# Fitting a nanobody to a transporter's charged and aromatic surface

How does a protein grip a surface where acidic side chains sit among prolines and tryptophans? Carboxylates need polar partners if they are to give up their water, while rings favor close, nonpolar cover. Our target, a transporter or possibly one domain of it, presents both across its helices and loops.

Target sequence: MNAQTSKDPLHGITLEALLTSLVERYGWAELAKIISINCFKSDPSIKSSLKFLRRTPWARQKVEELYIDSLADMPAVTQEAKAPETNPWGKWEEKKPS

Starting nanobody: EVQLVESGGGLVQPGGSLTLSCAASGFTFSLFNMAWYRQAPGKKRELVAGIYRNGVAFYDDSVKGRFTISRDNAKNSVYLQMNSLRAEDTAVYYCARIIRVFGVYEPSVWGQGTLVTVSS

Structure prediction before any mutation:
Amino acid sequence: MNAQTSKDPLHGITLEALLTSLVERYGWAELAKIISINCFKSDPSIKSSLKFLRRTPWARQKVEELYIDSLADMPAVTQEAKAPETNPWGKWEEKKPS
Amino acid sequence: EVQLVESGGGLVQPGGSLTLSCAASGFTFSLFNMAWYRQAPGKKRELVAGIYRNGVAFYDDSVKGRFTISRDNAKNSVYLQMNSLRAEDTAVYYCARIIRVFGVYEPSVWGQGTLVTVSS
Repeated sequence: MNAQTSKDPLHGITLEALLTSLVERYGWAELAKIISINCFKSDPSIKSSLKFLRRTPWARQKVEELYIDSLADMPAVTQEAKAPETNPWGKWEEKKPS
Repeated sequence: EVQLVESGGGLVQPGGSLTLSCAASGFTFSLFNMAWYRQAPGKKRELVAGIYRNGVAFYDDSVKGRFTISRDNAKNSVYLQMNSLRAEDTAVYYCARIIRVFGVYEPSVWGQGTLVTVSS
């Protein structure tokens, strides 16, 4: 299946550019928490990560999905739509286990 | 080193005003949504106001019309203008960097907090 031709938000972007954007935004440490693969945890680099993603379709798909998700992280500006009516981010869950 | 540093807290009488500031460093500020949370004694930390990276803002119902969140990307700063303060606004106020992870928004970095006390 050719994922490149079926994804309009990804048209014209290389996997390298997409990954670079995610690393710039999240950093390797946060990215490794979001997508649990070893190349993001252990001695991470763009080069090593690209090599893994190009041969690992499930991991590439997760990375591409995160990128698409990151494009939707603000409301579209429209007439009269300055602020949402309710809290669009939902409830924050405190994570203090143990 | 990612850092958020709040300032501007203090003691103010009911009906008064304060401006909180949050200085960010160690990351590309303009790429992130930001928020103010607060935690009153004996209560959980709760969202007060959020601001998207494009400047669109929203508020908890308890502060709408009284508080204004804003950001200045050139100064790597987010602000909370608090007017018509009430005793129930007494809390430690925290600045937070917000990330979106597969449709879920959550705080990724917290500041140390700044105490706001509204009392006579």

All structures and outcomes here are computed predictions, untested by experiment. Residues are numbered sequentially along each chain, without an antibody numbering scheme. Each candidate carries one or two substitutions in the binder and is compared with the reference, the best design so far.

## 1. Y52K

Does Y52K enhance binding to the target? No, it is predicted to reduce binding. In the binder's CDR2 loop, Y52 lies against target D73, M74, P75, P88 and W89, and hydrogen-bonds to W89. The lysine variant cannot be placed reliably, so loss of the ring's broad contact is only a possible cause.

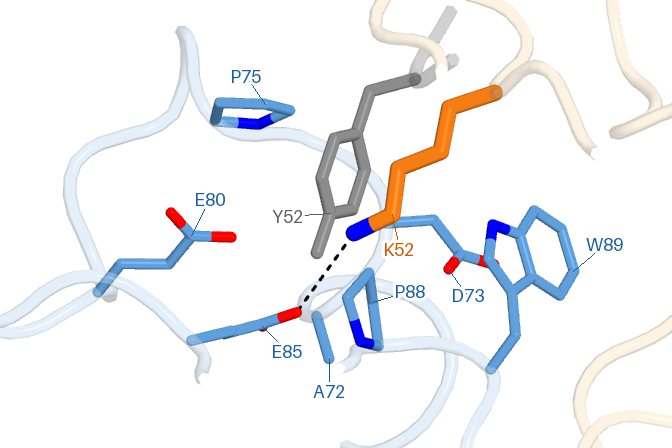
Y52K near target D73, P75, P88 and W89, with the old side chain gray, the new one orange and target residues blue. Here and below, any dashes link polar atoms that lie close in one sampled model; only those that persist from model to model count as bonds in the text.

## 2. Y52R

What does Y52R do to binding? It impairs predicted binding. Arginine could in principle pair with target D73, but no dependable arrangement emerges to replace the tyrosine's contacts. The starting design remains the reference.

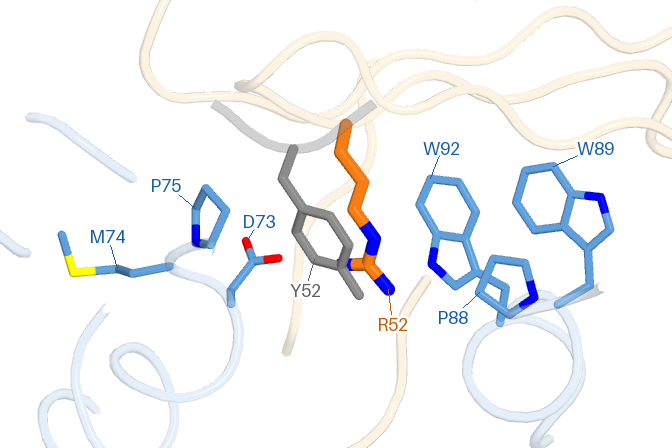
Y52R with target D73, M74, P75, P88, W89 and W92.

## 3. I99Y

Would the nanobody bind better or worse after I99Y? Neither, its binding is expected to be similar. This CDR3 residue rests against target Y26 either way. Tyrosine adds a hydrogen bond to target E30, but binder R100 loses one to the backbone of target A72, perhaps offsetting the gain. I99 stays.

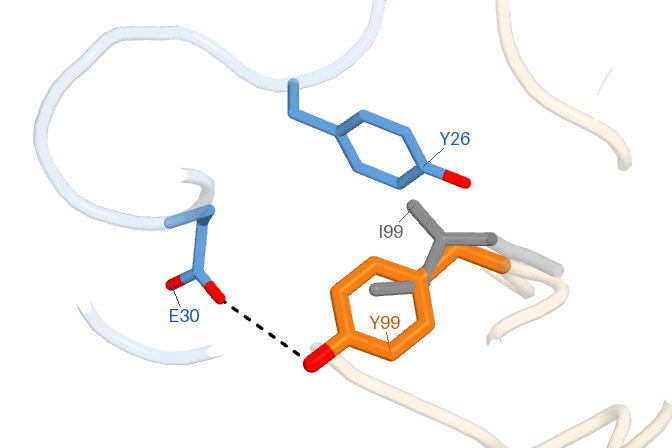
I99Y beside target Y26 and E30.

## 4. T28I

Does T28I reduce affinity? No, predicted affinity stays about level. Both side chains only graze target E24 from CDR1. Some contacts disappear elsewhere, including binder L31's with target E24, without evident cost. The substitution is not kept.

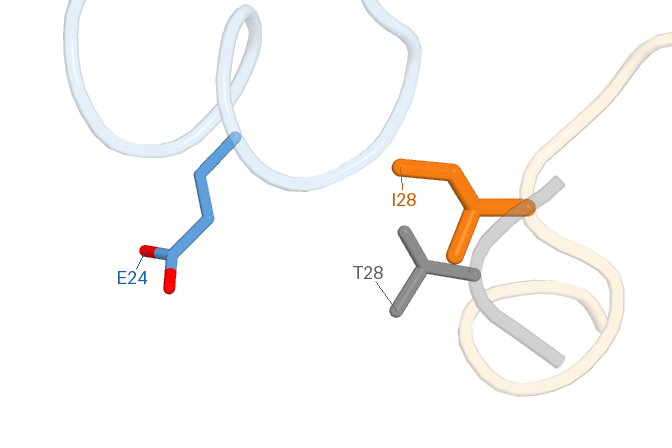
T28I beside target E24.

## 5. I51V

True or false: I51V makes a weaker binder? False, its computed binding hardly shifts. Isoleucine and valine each just brush target W89, so trimming this CDR2 side chain probably removes little of use. The reference stands.

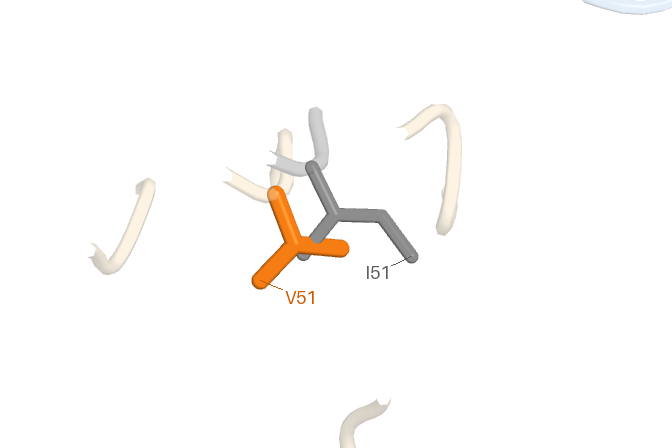
I51V, with no target residue near enough to draw.

## 6. V56I

Would V56I bind any differently from the reference? No, essentially no differently in the prediction. Either CDR2 side chain leans on target P75. In the binder's framework, L47 gains contact with target W89 while Y37 loses target W92, possibly an even trade. V56 stays.

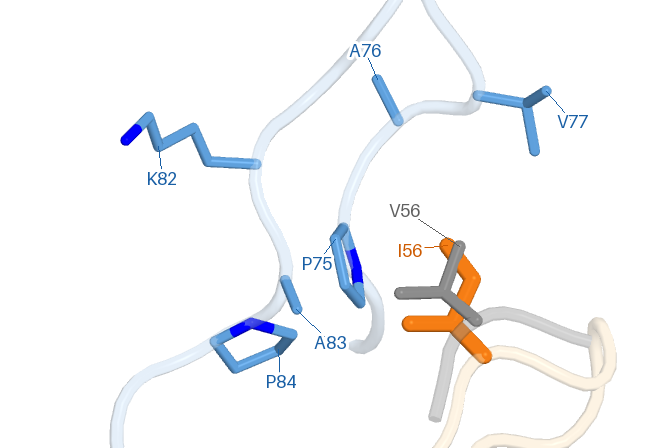
V56I near target P75, A76, V77 and P84.

## 7. R53M

Does R53M enhance binding? No, predicted binding is about the same. Binder R53 forms a salt bridge with target D73 and touches M74, but also sits near the target's positive R25. Methionine would remove attraction and repulsion together, although its placement is too uncertain to confirm that balance. R53 stays.

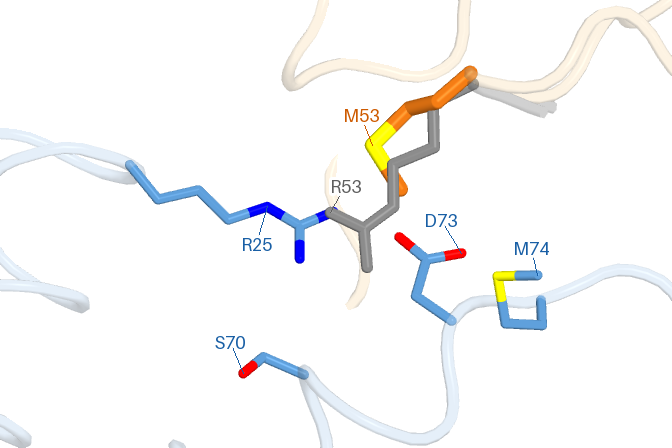
R53M with target R25, S70, D73 and M74.

## 8. L31Y

What does L31Y do to binding? It enhances predicted binding. Leucine in CDR1 lies against target E24 and R25. Tyrosine keeps those contacts, hydrogen-bonds to E24 and bonds to R25 through its own backbone, which plausibly suits this charged patch better.

Elsewhere, binder A35, I99 and F102 gain contacts with target W89, I34 and K62 respectively, while binder R100 loses hydrogen bonds and F102 leaves target L66. This candidate becomes the reference.

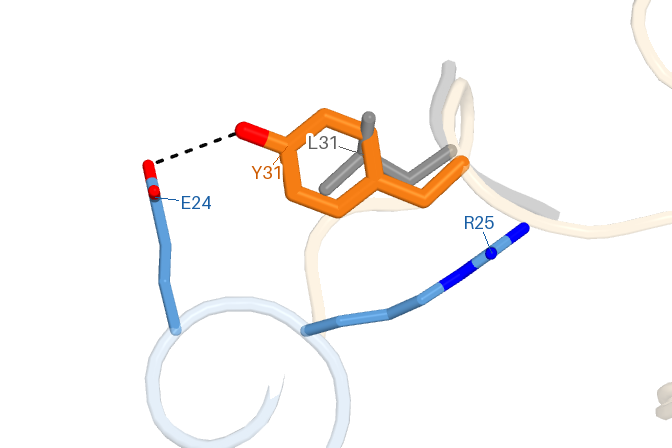
L31Y beside target E24 and R25.

## 9. R97T

Would binding be better or worse after R97T? Far worse, the prediction says. At the base of CDR3, R97 forms a salt bridge with target E30. Threonine is short and neutral, so losing that pairing is a likely cause, though the variant yields no trustworthy structure of the complex. R97 stays.

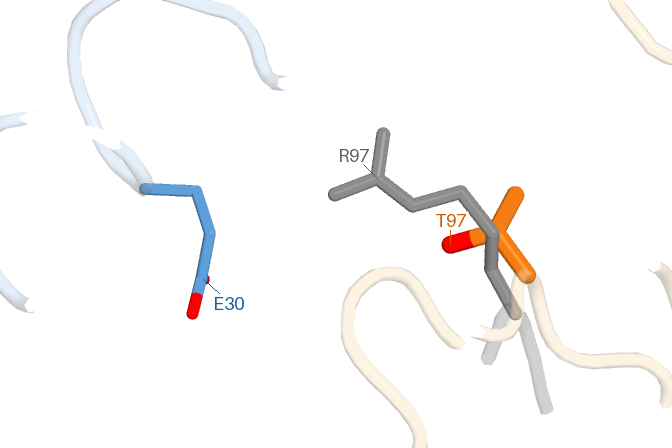
R97T beside target E30.

## 10. Y52E and F58M

Do Y52E and F58M together reduce affinity? Yes, predicted affinity falls sharply. Binder Y52 covers target D73, M74, P75 and W89, while binder F58 covers target N87, P88 and W89. The new contacts are unresolved. Removing both rings and bringing an acid near D73 could each hurt, and we cannot separate the effects. Neither substitution is kept.

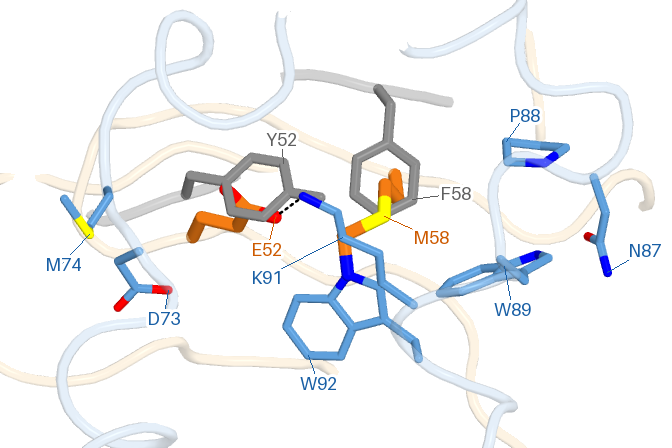
Y52E and F58M with target D73, M74, N87, P88 and W89.

## 11. Y52K and A57T

True or false: Y52K with A57T makes a weaker binder? False, it is predicted to make a stronger one. Binder K52 gives up tyrosine's contacts with target M74 and P75, still touches D73 and W89, and forms a salt bridge with D73. Binder A57 only skims target P84, and T57 has no consistent partner.

The nanobody shifts, and its N33, R53 and N54 make new contacts with target D73, while its A35 and R45 lose target W89 and W92 respectively. Since Y52K alone is unfavorable in the starting design, the gain may depend on T57, Y31 or both. Both substitutions enter the reference.

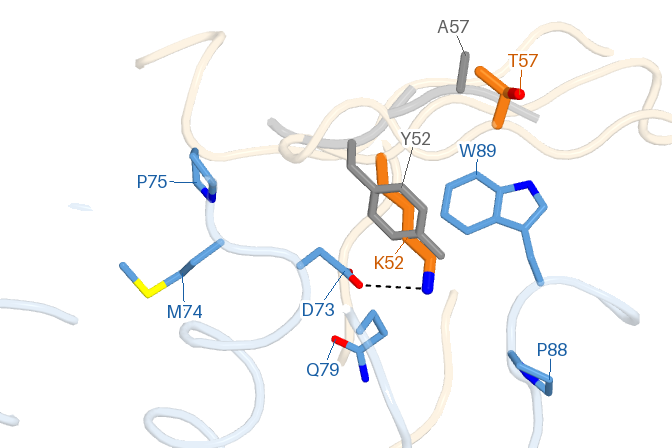
Y52K and A57T with target D73, M74, P75, P88 and W89.

## 12. V104T

Would V104T bind any differently from the reference? No, its modelled binding is much the same. Neither side chain holds a lasting contact with the target, which probably explains why added polarity matters little at this CDR3 position. V104 stays.

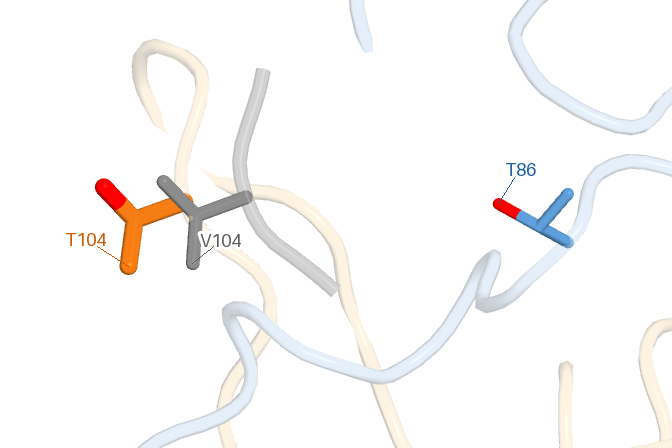
V104T with target T86.

## 13. Y31K and R100Y

Does combining Y31K with R100Y enhance binding? No, it greatly reduces predicted binding. In the reference, binder Y31 touches target R25 and bonds to it through the backbone, while binder R100 forms a salt bridge with target D69. Lysine might repel R25, and tyrosine cannot supply the charge for D69. With no reliable geometry, this pair alone cannot tell us which matters, and both are dropped.

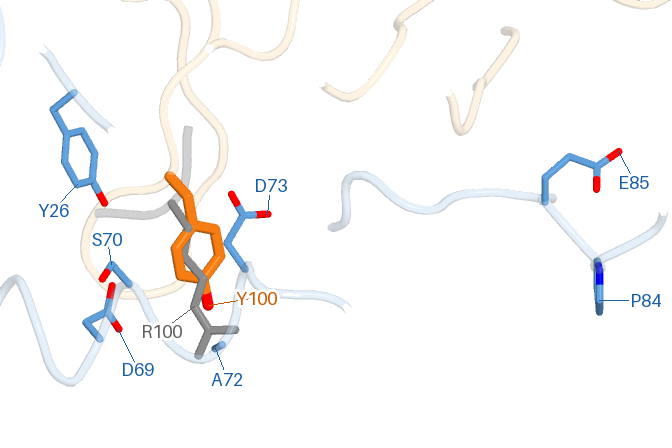
R100Y with target Y26, D69, A72 and D73.

## 14. K52D and G103N

What do K52D and G103N do to binding? They severely impair it in the prediction. Binder K52 pairs with target D73, and the backbone of binder G103 hydrogen-bonds to target D69. Aspartate reverses the lysine's charge, while asparagine may restrict the CDR3 backbone. Either could be responsible, and neither can be positioned with confidence. The reference stands.

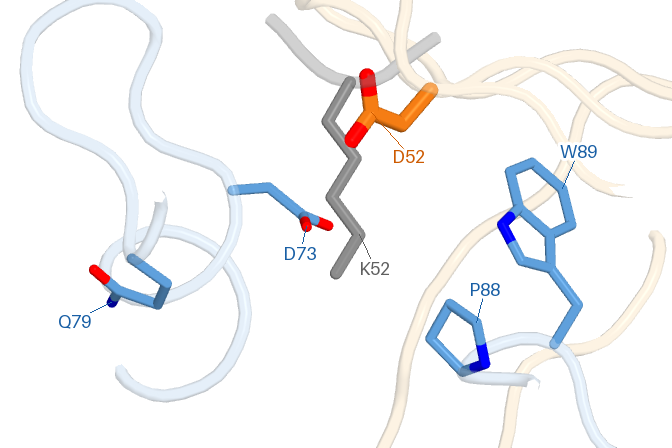
K52D with target D73, Q79, P88 and W89.

## 15. Y31G

Would the nanobody bind better or worse after Y31G? Better, according to the prediction. Glycine loses the ring's contact with target R25 but keeps the backbone hydrogen bond to it. Tyrosine's earlier bond to target E24 is already absent from the reference, so the side chain may have become dispensable. The contacts do not explain why removing it helps. This candidate becomes the reference.

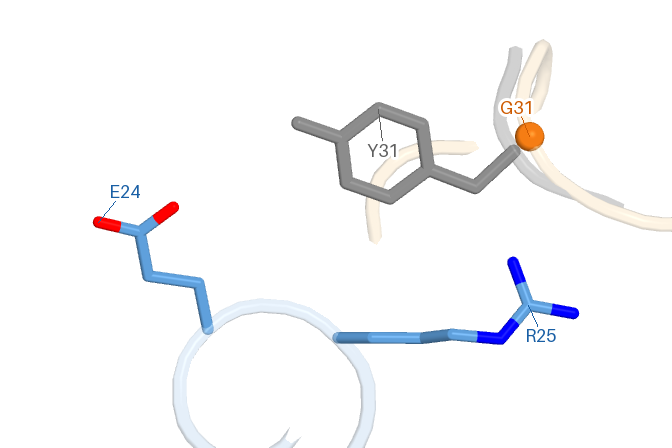
Y31G beside target E24 and R25.

## 16. R100A

Does R100A reduce affinity? Yes, computed affinity drops steeply. In CDR3, R100 lies along target D69 and forms a salt bridge with it. Alanine has neither the reach nor the charge, a plausible explanation even though the variant's binding geometry is uncertain. R100 stays.

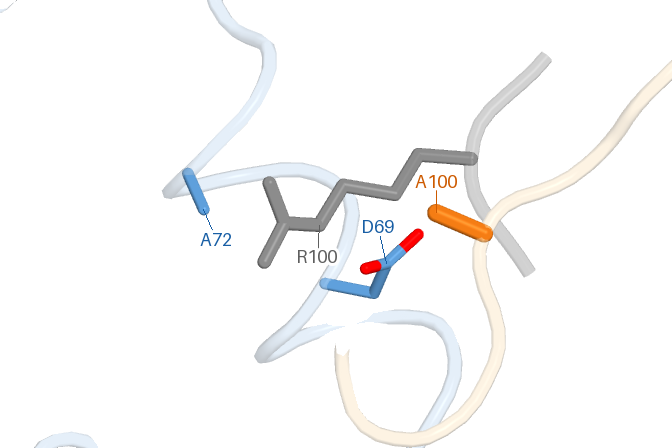
R100A beside target D69 and A72.

## 17. R100Y

True or false: R100Y alone makes a weaker binder? True, it is predicted to be much weaker, and it is not kept. The salt bridge to target D69 is no longer possible, and no clear arrangement replaces it. With both a small and a bulky neutral residue faring badly, arginine's charge seems to matter more than bulk.

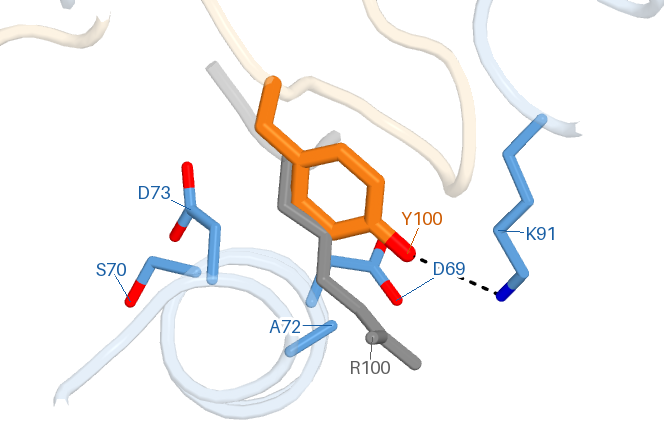
R100Y with target D69, S70, A72, D73 and K91.

## 18. V101I

Would V101I bind any differently from the reference? Yes, it is expected to bind more weakly. Both side chains meet target I34. However, binder F102 loses target I35 and binder Y105 loses target P88, although binder R100 regains target A72. The extra carbon may nudge CDR3 out of its fit, and V101 stays.

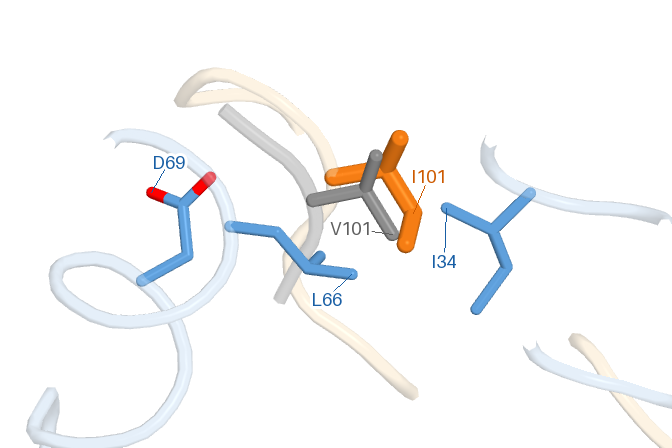
V101I with target I34, L66 and D69.

## 19. Y105N

Does Y105N enhance binding? No, predicted binding is far weaker. In CDR3, Y105 hydrogen-bonds to target D73 and spreads across D73, P88 and W89. Asparagine touches target W89 and W92 instead, and the nanobody shifts. The shorter side chain seems unable to span the acid and the rings together, so it is not kept.

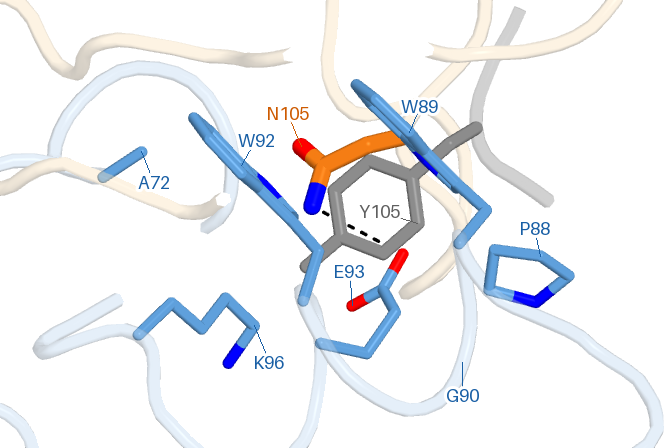
Y105N with target A72, P88, W89 and W92.

## What this target wants from a binder

The best design is candidate 15, which differs from the start by L31G, Y52K and A57T. It is predicted to bind far better than the starting nanobody, with moderate confidence in the modelled interface.

Final sequence: EVQLVESGGGLVQPGGSLTLSCAASGFTFSGFNMAWYRQAPGKKRELVAGIKRNGVTFYDDSVKGRFTISRDNAKNSVYLQMNSLRAEDTAVYYCARIIRVFGVYEPSVWGQGTLVTVSS

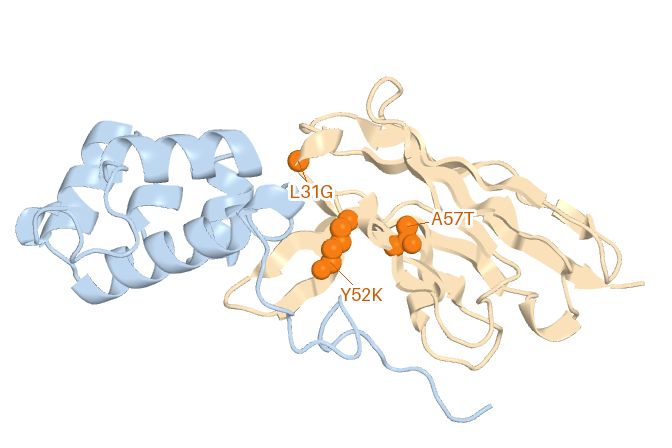
The final complex, with the target pale blue, the binder pale orange and the side chains that differ from the start as orange spheres.

The predictions favor long, positive side chains opposite the target's acids: binder R97 for target E30, R100 for D69 and K52 for D73. The two arginines have the clearest support, since each is costly to replace alone. Lysine at 52 is favored only in context, alongside T57 and an altered position 31.

They also favor aromatic and nonpolar cover. Binder Y105 links target D73 to P88 and W89, and valine suits binder position 101, against target I34, better than isoleucine does. In the final model, binder F58 and I98 also cover target W89, while binder Y37, P107 and W110 meet target W92, though none of these five is tested alone. At binder position 31, a backbone hydrogen bond to target R25 appears to be enough.

The predictions argue against neutralizing R97 or R100, enlarging V101 or shortening Y105. An acid at binder position 52 also looks unfavorable, although it is only tried in pairs. Modest changes at binder positions with little target contact, such as 28, 51 and 104, leave predicted binding about where it is.